The target is the large polyvalent protein-associated domain-containing protein from Ruminococcus.

Target sequence: MLHRDHSREKYYGGGVDKNEKYGIMNVGSEAMYRKARAGYIEPMPKKQLHKIEKAFKAQGGLIQYGEETDAYLKSKNAEAITYNDKTILLKQNPGRASVFEELIHATQYRNGENDGSYVLRLNCEIEAQKKLLRNNKAYKLTEAEVEQTKIALQQYESELKAYNEKGGD

Starting minibinder: EEEEDIEDLLQPLWARVVLSDDDDDDDDDVSVVFRALSPPYYGDADGEDLFERLRDLFSDLDEEDWRRIRAFLLRRRRR

Computed backbone of the complex, before any changes:
């Protein structure tokens, strides 16, 4: 029985914060996310973001943003997070890379590619960065976003290598 | 391997639709391509219907690309 479904660890009995919106987010790094990095990122135009939000909502999803979401994301050193196949948190005025990465994560959840294990989550993060880079021109990623994505990919690949060197399967 | 090739073909198309500056009523277009990228769930996404809608949206793919897309959508036909 392999798995890491002991996700109850760390929640403190009375964790009655933001209710069902994203209460599960407080149980550590089970969610997939885009790490916050320094530097200016050109925001996705609001009209384009609205199209995406409408399409995601039509499939039962929710994209949440606002001042409270910004504060939460900052506390997680993230610029965006995906909880599951239907829930995405974004900073206000997000860049295209943030939006598209979290949509890739939502699809990965829907496809069953991430079961919560460290290795599958890491593989999903690696694959998401690779997809962003392969399609960077179609996604209209800025040079800064491409560079940040390369850095993230290198970091995830190093984590996987380190895991494998410890006798990971 | 074939699924990976098709995603590389479909993702740019989806990006073109969502990143368009067009104010037209193209929310359905975004949904069509998004469904093509997703696995069939509630799954009665009719592969032929989805293929025809994609073909209506994009005129710049060659026939081999369309053949690959059609085969992919029909192979994934669900439920």
């Amino acid at each position: 029985m392999l798995h890491r479904d002991h996700s109850r660890e760390k929640y403190y009995g009375g964790g009655v914060d933001k209710n069902e919106k994203y209460g599960i987010m407080n149980v550590g790094s089970e969610a997939m996310y885009r790490k916050a990095r320094a530097g200016y990122i050109e925001p996705m135009p609001k009209k384009q973001l609205h199209k995406i939000e409408k399409a995601f909502k039509a499939q039962g999803g929710l994209i949440q943003y606002g001042e409270e979401t910004d504060a939460y994301l900052k506390s997680k050193n993230a610029e965006a997070i995906t909880y599951n196949d239907k829930t995405i948190l974004l900073k206000q005025n997000p860049g295209r890379a943030s939006v598209f990465e979290e949509l890739i994560h939502a699809t990965q959840y829907r496809n069953g590619e991430n079961d919560g294990s460290y290795v599958l989550r890491l593989n999903c993060e690696i694959e998401a960065q690779k997809k962003l880079l392969r399609n960077n021109k179609a996604y209209k990623l800025t040079e800064a976003e491409v560079e940040q994505t390369k850095i993230a990919l290198q970091q995830y690949e190093s984590e996987l290598k380190a895991y494998n060197e410890k006798g990971g399967d | 391997e074939e699924e990976e090739d098709i995603e590389d073909l479909l993702q740019p198309l989806w990006a073109r639709v969502v990143l368009s500056d067009d104010d037209d009523d193209d929310d359905d277009d975004v949904s069509v391509v998004f469904r093509a990228l997703s696995p069939p769930y509630y799954g009665d996404a009719d592969g032929e219907d989805l293929f025809e809608r994609l073909r209506d949206l994009f005129s710049d793919l060659d026939e081999e690309d369309w053949r690959r897309i059609r085969a992919f959508l029909l192979r994934r036909r669900r439920r």

None of these binders has been made or tested, so all structures and binding effects are computed predictions.

## Design 1: Y41H

The starting binder is the first template, meaning the best design so far, on which mutations are made. Its loop residue Tyr41 hydrogen bonds to target Gln59 and lies against target Arg110. For the Y41H variant, binding probably stays about the same. His41 only grazes those residues, which suggests that the tyrosine's contacts contribute little. The template keeps Tyr41.

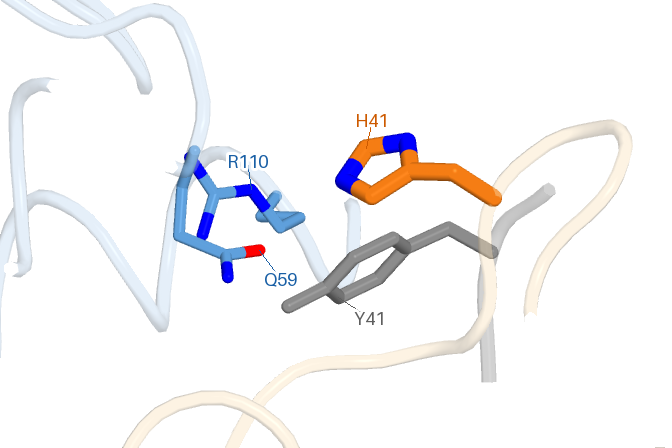
Y41H beside target Gln59 and Arg110, with the old side chain in gray, the new one in orange and target residues in blue. Dashes in these pictures mark polar contacts in a single prediction; the description keeps to bonds found in a majority of the models.

## Design 2: Q11G/A15Y/F34L

In the binder's first helix, Gln11 hydrogen bonds to target Tyr139, and Ala15 sits against target Ala138 and Tyr139. In its second helix, Phe34 rests on target Phe56 and Gln59. Binding after Q11G/A15Y/F34L is predicted to be weaker, so the template stands. No reliable pose emerges. Glycine may destabilize the helix, tyrosine may crowd the alanine's site, and leucine removes an aromatic ring, but these effects cannot be separated.

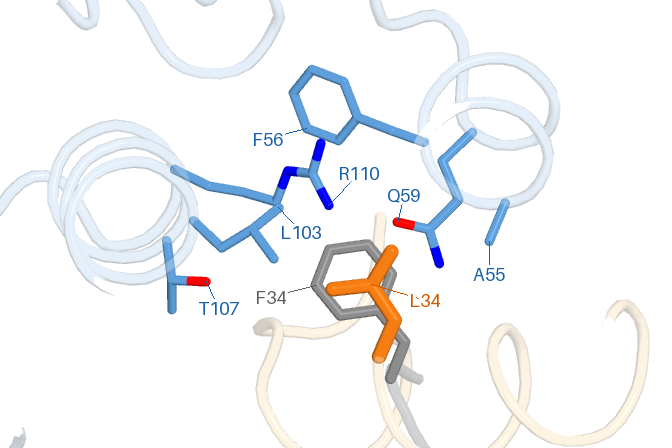
F34L among target residues including Phe56, Gln59 and Leu103.

## Design 3: E4I/D8K/L19T

Binder Glu4 has no lasting contact, while Asp8 forms a salt bridge with target Arg134. Binder Leu19 nestles among target Gln48, Phe100, Tyr139 and Lys140, with a backbone hydrogen bond to Gln48. If the binder takes on E4I/D8K/L19T, its engagement will likely be impaired, and the mutations are dropped. The complex cannot be modelled with confidence. Plausible causes are repulsion between the new lysine and target Arg134, and lost hydrophobic burial at position 19.

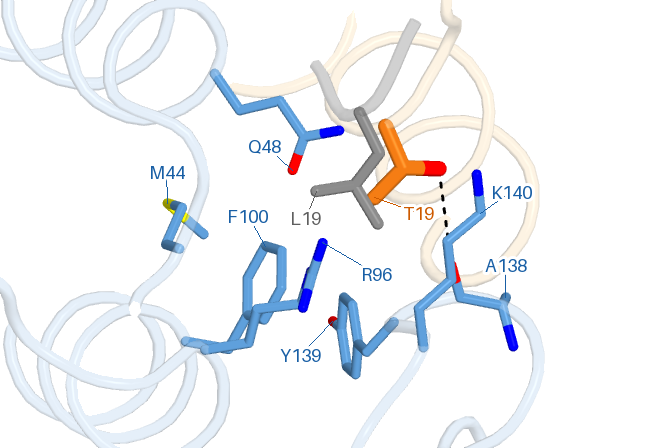
L19T with target residues including Gln48, Phe100, Tyr139 and Lys140.

## Design 4: V18Q/F34N/R35H

Binder Val18 leans on target Ile52, Phe34 covers target Phe56 and Gln59, and Arg35 just reaches that glutamine. With V18Q/F34N/R35H, the binder's predicted hold loosens, and the template is unchanged. The pose is too uncertain to show new contacts. Polar amides are generally costly to bury against hydrophobic surfaces, so either Gln18 or Asn34 in the binder could be responsible.

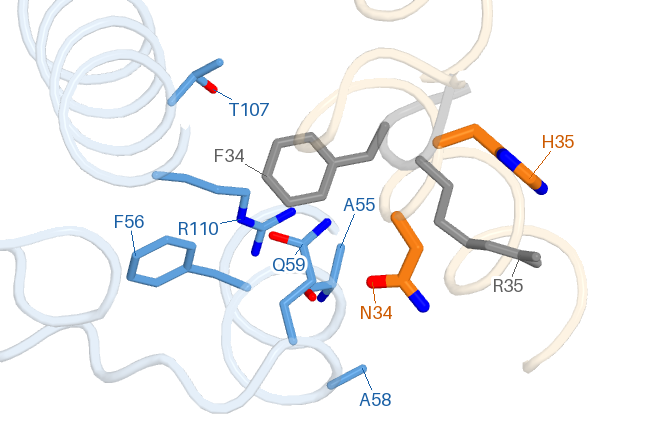
F34N and R35H near target Ala55, Phe56, Ala58 and Gln59.

## Design 5: L37I

Leu37, in the binder's second helix, makes no consistent contact with the target. The L37I form is predicted to grip far more tightly, and it becomes the template.

Ile37 itself only brushes target Thr107. Elsewhere, binder Ser38 gains a hydrogen bond to target Thr107 and a backbone hydrogen bond to target Gln59, and binder Val30 meets target Lys51. Binder Pro12 and Pro39 lose their packing on target Asn135 and Arg110, respectively. The isoleucine's own contact does not explain so large a gain. Its branching close to the backbone may reposition the end of the helix and the following loop.

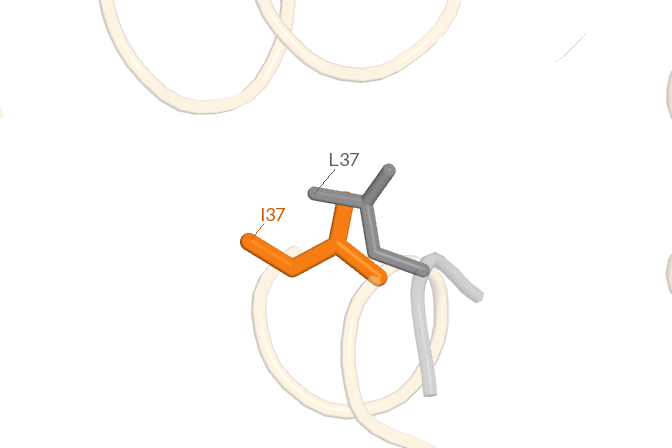
L37I, with no target residue near enough to be drawn.

## Design 6: W14F/R35A/Y41L

In this template, binder Trp14 lies against target Ile52 and Phe100, Arg35 skims target Gln59, and Tyr41 hydrogen bonds to the backbone of target Arg110. For the W14F/R35A/Y41L variant, binding probably improves, and all three mutations carry forward.

Phe14 settles on target Phe100 and Leu103, Ala35 stays marginal, and Leu41 reaches target Asp85, Lys86 and Arg110. Binder Val18 adds packing on target Phe100 and a backbone hydrogen bond to target Lys51, while binder Pro12 leaves target Ala138. The smaller ring may let the first helix seat better, and leucine may suit the aliphatic stems of lysine and arginine, but no single mutation can be credited.

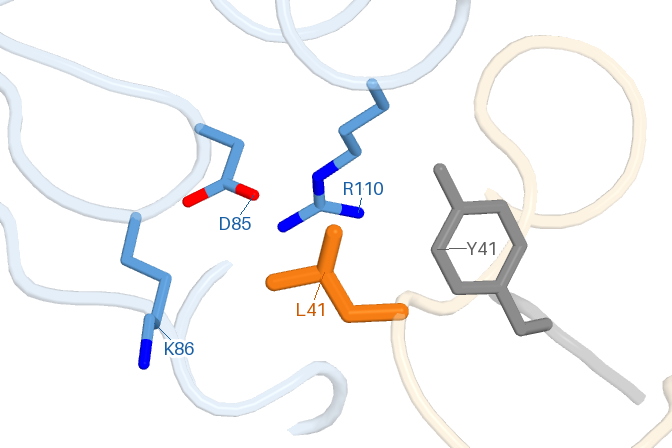
Y41L with target Asp85, Lys86 and Arg110, the old binder laid onto the new pose.

## Design 7: F14L

Binder Phe14 occupies the hydrophobic patch at target Phe100 and Leu103. Binding after F14L is computed to be about the same, so Phe14 stays. Leu14 keeps only the Phe100 contact, but binder Pro12, Val18 and Val30 pick up target Ala138, Gln48 and Ala55, respectively. A hydrophobic side chain seems sufficient here, even without a ring.

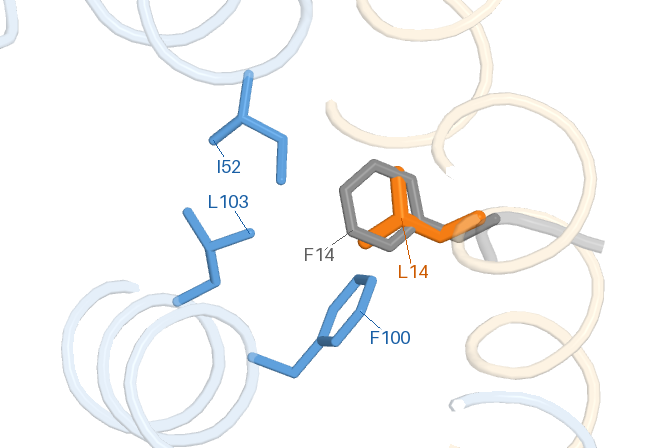
F14L beside target Ile52, Phe100 and Leu103.

## Design 8: F34T

Binder Phe34 now spans target Phe56, Gln59 and Leu103. If the binder takes on F34T, its engagement will likely be severely impaired, and the template keeps Phe34.

Thr34 retains only Gln59. Contacts change along the first helix too: binder Phe14 trades target Leu103 for Ile52 and Ala55, and binder Ala15 loses target Ala138. As a lone mutation, this ties the loss to position 34. Threonine is probably too small and polar to fill the ring's place.

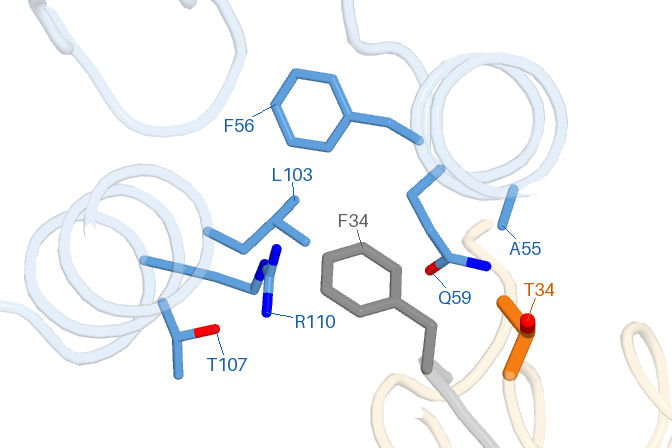
F34T among target residues including Phe56, Gln59 and Leu103.

## Design 9: E7G/D22E

Binder Glu7 lies along target Lys131, and the binder's loop residue Asp22 has no stable partner. With E7G/D22E, the modelled hold is essentially unchanged, and the template stays. Gly7 loses the contact, Glu22 hardly reaches target Lys47, and binder Asp5 forms a salt bridge with Lys131, though near the like charge of target Glu127. One acidic residue may be covering for another.

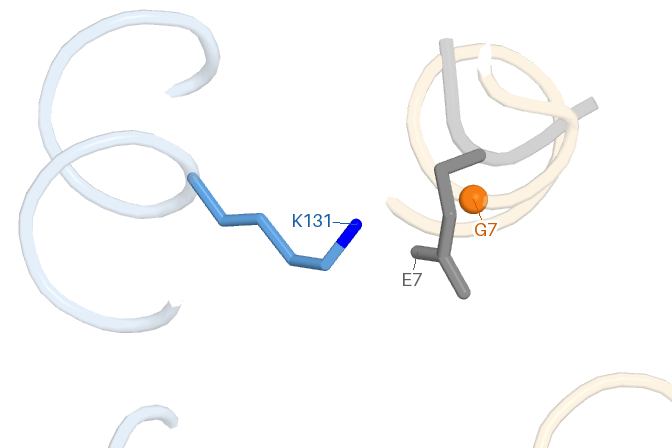
E7G next to target Lys131.

## Design 10: S31I/S38Q

Ser31, in the binder's second helix, only grazes target Ala55. Ser38, in the following loop, hydrogen bonds to target Thr107 and Arg110 and rests on the threonine. The S31I/S38Q form is expected to grip more tightly and becomes the template.

Ile31 covers target Ala55 and Ala58, while Gln38 keeps the serine's contacts and adds packing against Arg110. Some contacts go, including the salt bridge from binder Asp23 to target Lys47. Both larger side chains plausibly fill space that serine leaves empty, though their separate contributions are unknown.

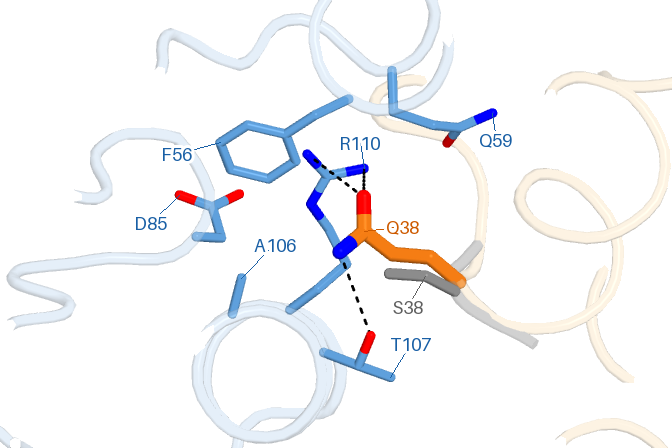
S38Q with target residues including Gln59, Thr107 and Arg110.

## Design 11: V18A/A45Y

Binder Val18 touches target Ile52 and Phe100, whereas Ala45, in a binder loop, has no regular contact. For the V18A/A45Y variant, binding probably persists at about the same level, and neither mutation is kept. Ala18 still reaches Ile52 and makes a backbone hydrogen bond to target Lys51, as does binder Val17. Tyr45 finds no partner. The backbone contacts may offset the lost packing on Phe100.

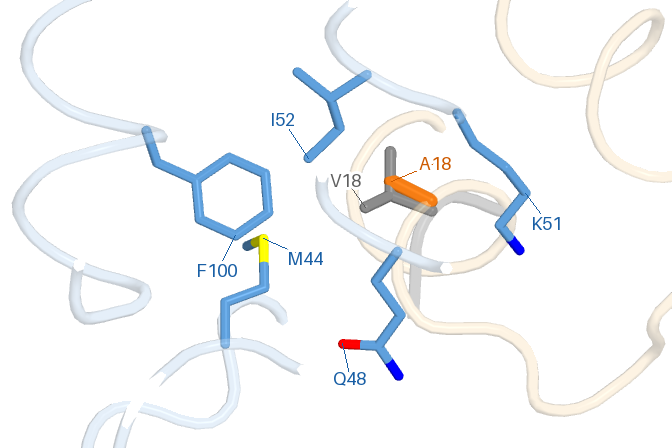
V18A with target residues including Lys51, Ile52 and Phe100.

## Design 12: D5E/P40E

Binder Asp5 sits near the like charge of target Glu127, and binder Pro40 lightly contacts target Gln59 and Arg110. Binding after D5E/P40E is predicted to be weaker, so the template stands.

Glu5 has no steady partner, although binder Glu4 now approaches target Glu127. Glu40 merely brushes Arg110 despite their opposite charges. Binder Gln38 and Pro39 lose their hydrogen bonds to that arginine, which suggests that the rigid Pro40 helps hold the loop in shape. D5E may also contribute.

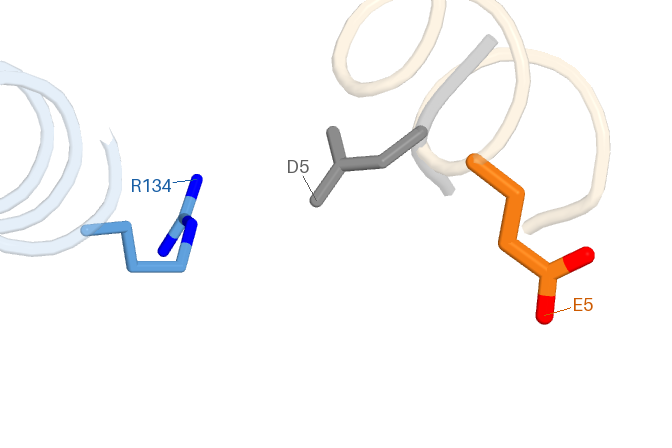
D5E shown with target Arg134.

## Design 13: E7I/F34Y

Binder Glu7 forms a salt bridge with target Lys131 but also lies near target Glu113. Binder Phe34 contacts target Ala55, Phe56, Gln59 and Leu103. If the binder takes on E7I/F34Y, its engagement will likely be roughly preserved, and the template is retained.

Tyr34 keeps the same partners, consistent with the ring being what matters. Ile7 only skims target Asn111 and Lys131, and binder Gln11 switches its hydrogen bond from target Tyr139 to Lys131. Removing Glu7 eliminates both an attraction and a repulsion, which may cancel.

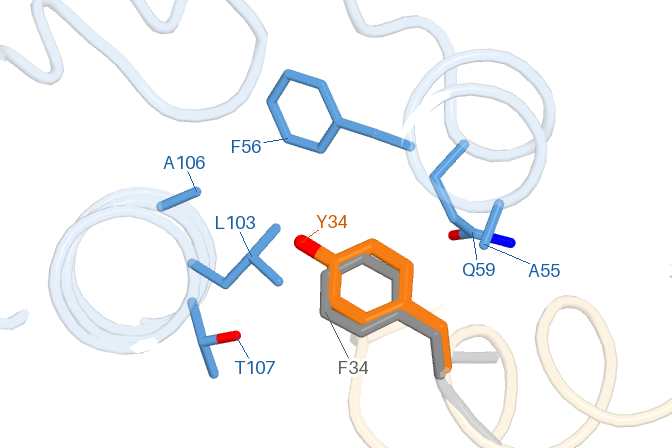
F34Y against target Ala55, Phe56, Gln59 and Leu103.

## Design 14: D26Y/P39Q

Binder Asp26 lies against target Lys51 in a salt bridge. Binder Pro39 rests on target Arg110 and Asn111, with a backbone hydrogen bond to the arginine. With D26Y/P39Q, the predicted hold loosens, and the mutations are discarded. Neither new residue keeps a steady contact, and binder Leu41 comes away from target Lys86. The lost charge pair, a more flexible loop, or both could explain this.

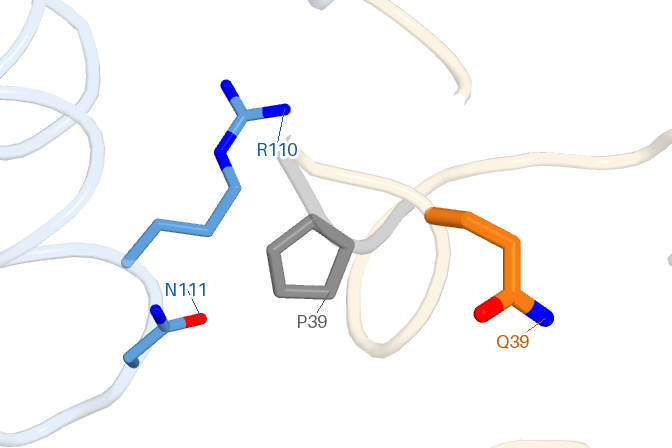
P39Q beside target Arg110 and Asn111.

## Design 15: L19I/D27L

Binder Leu19 sits among target Arg96, Phe100, Tyr139 and Lys140, with a backbone hydrogen bond to target Gln48. Binder Asp27 forms a salt bridge with target Lys54. The L19I/D27L form is predicted to grip far less tightly and is not kept. There is no trustworthy pose to inspect. Isoleucine's branching may fit the leucine's pocket poorly, and D27L removes a complementary charge, so either could be the cause.

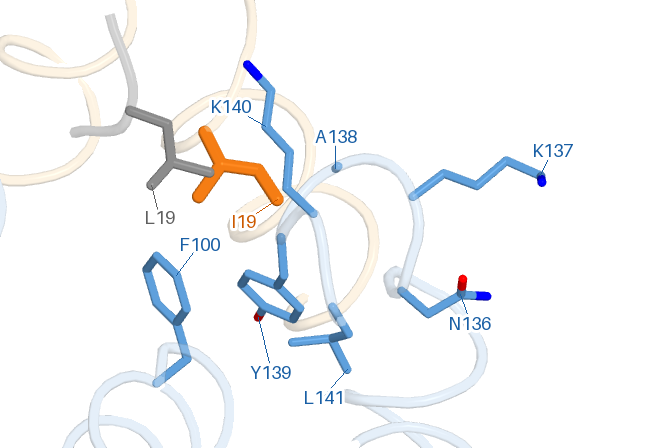
L19I with target residues including Phe100, Tyr139 and Lys140, the variant laid onto the earlier design's pose.

## What the predictions favor

The best overall is design 10, which carries W14F/S31I/R35A/L37I/S38Q/Y41L. It is predicted to bind far better than the start, with a confidently modelled interface.

Final sequence: EEEEDIEDLLQPLFARVVLSDDDDDDDDDVIVVFAAIQPPLYGDADGEDLFERLRDLFSDLDEEDWRRIRAFLLRRRRR

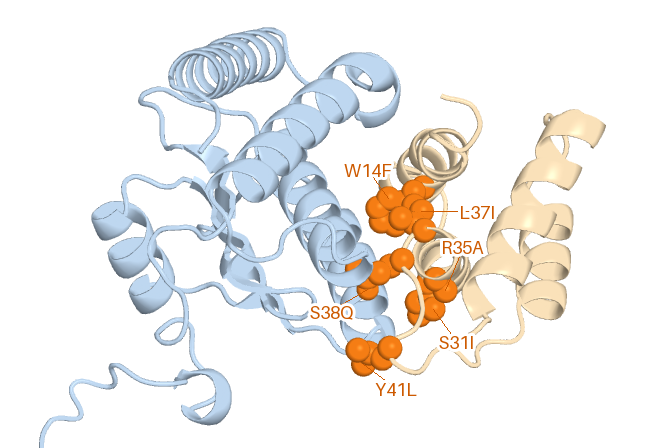
The whole final complex, with the target in pale blue, the binder in pale orange and side chains that differ from the start as orange spheres.

The predictions most clearly favor isoleucine at binder position 37 and an aromatic ring, Phe or Tyr, at 34 against target Phe56 and Leu103. Binder position 14 suits a hydrophobic Phe or Leu on target Phe100. Binder Ile31 over target Ala55 and Ala58, Gln38 hydrogen bonding to target Thr107 and Arg110, and Leu41 against target Lys86 and Arg110 are also favored, though each arrives with other mutations.

Combined mutations likewise argue for keeping binder Leu19 in its pocket, Ala15 small, and Pro39 and Pro40 in the loop. The same goes for binder Asp8, Asp26 and Asp27, which face target Arg134, Lys51 and Lys54, respectively. Binder position 7 is permissive, and 18 tolerates alanine.

Above all, the predictions disfavor a small polar side chain at position 34. More tentatively, they disfavor reshaping Leu19, replacing the loop prolines, or removing those aspartates.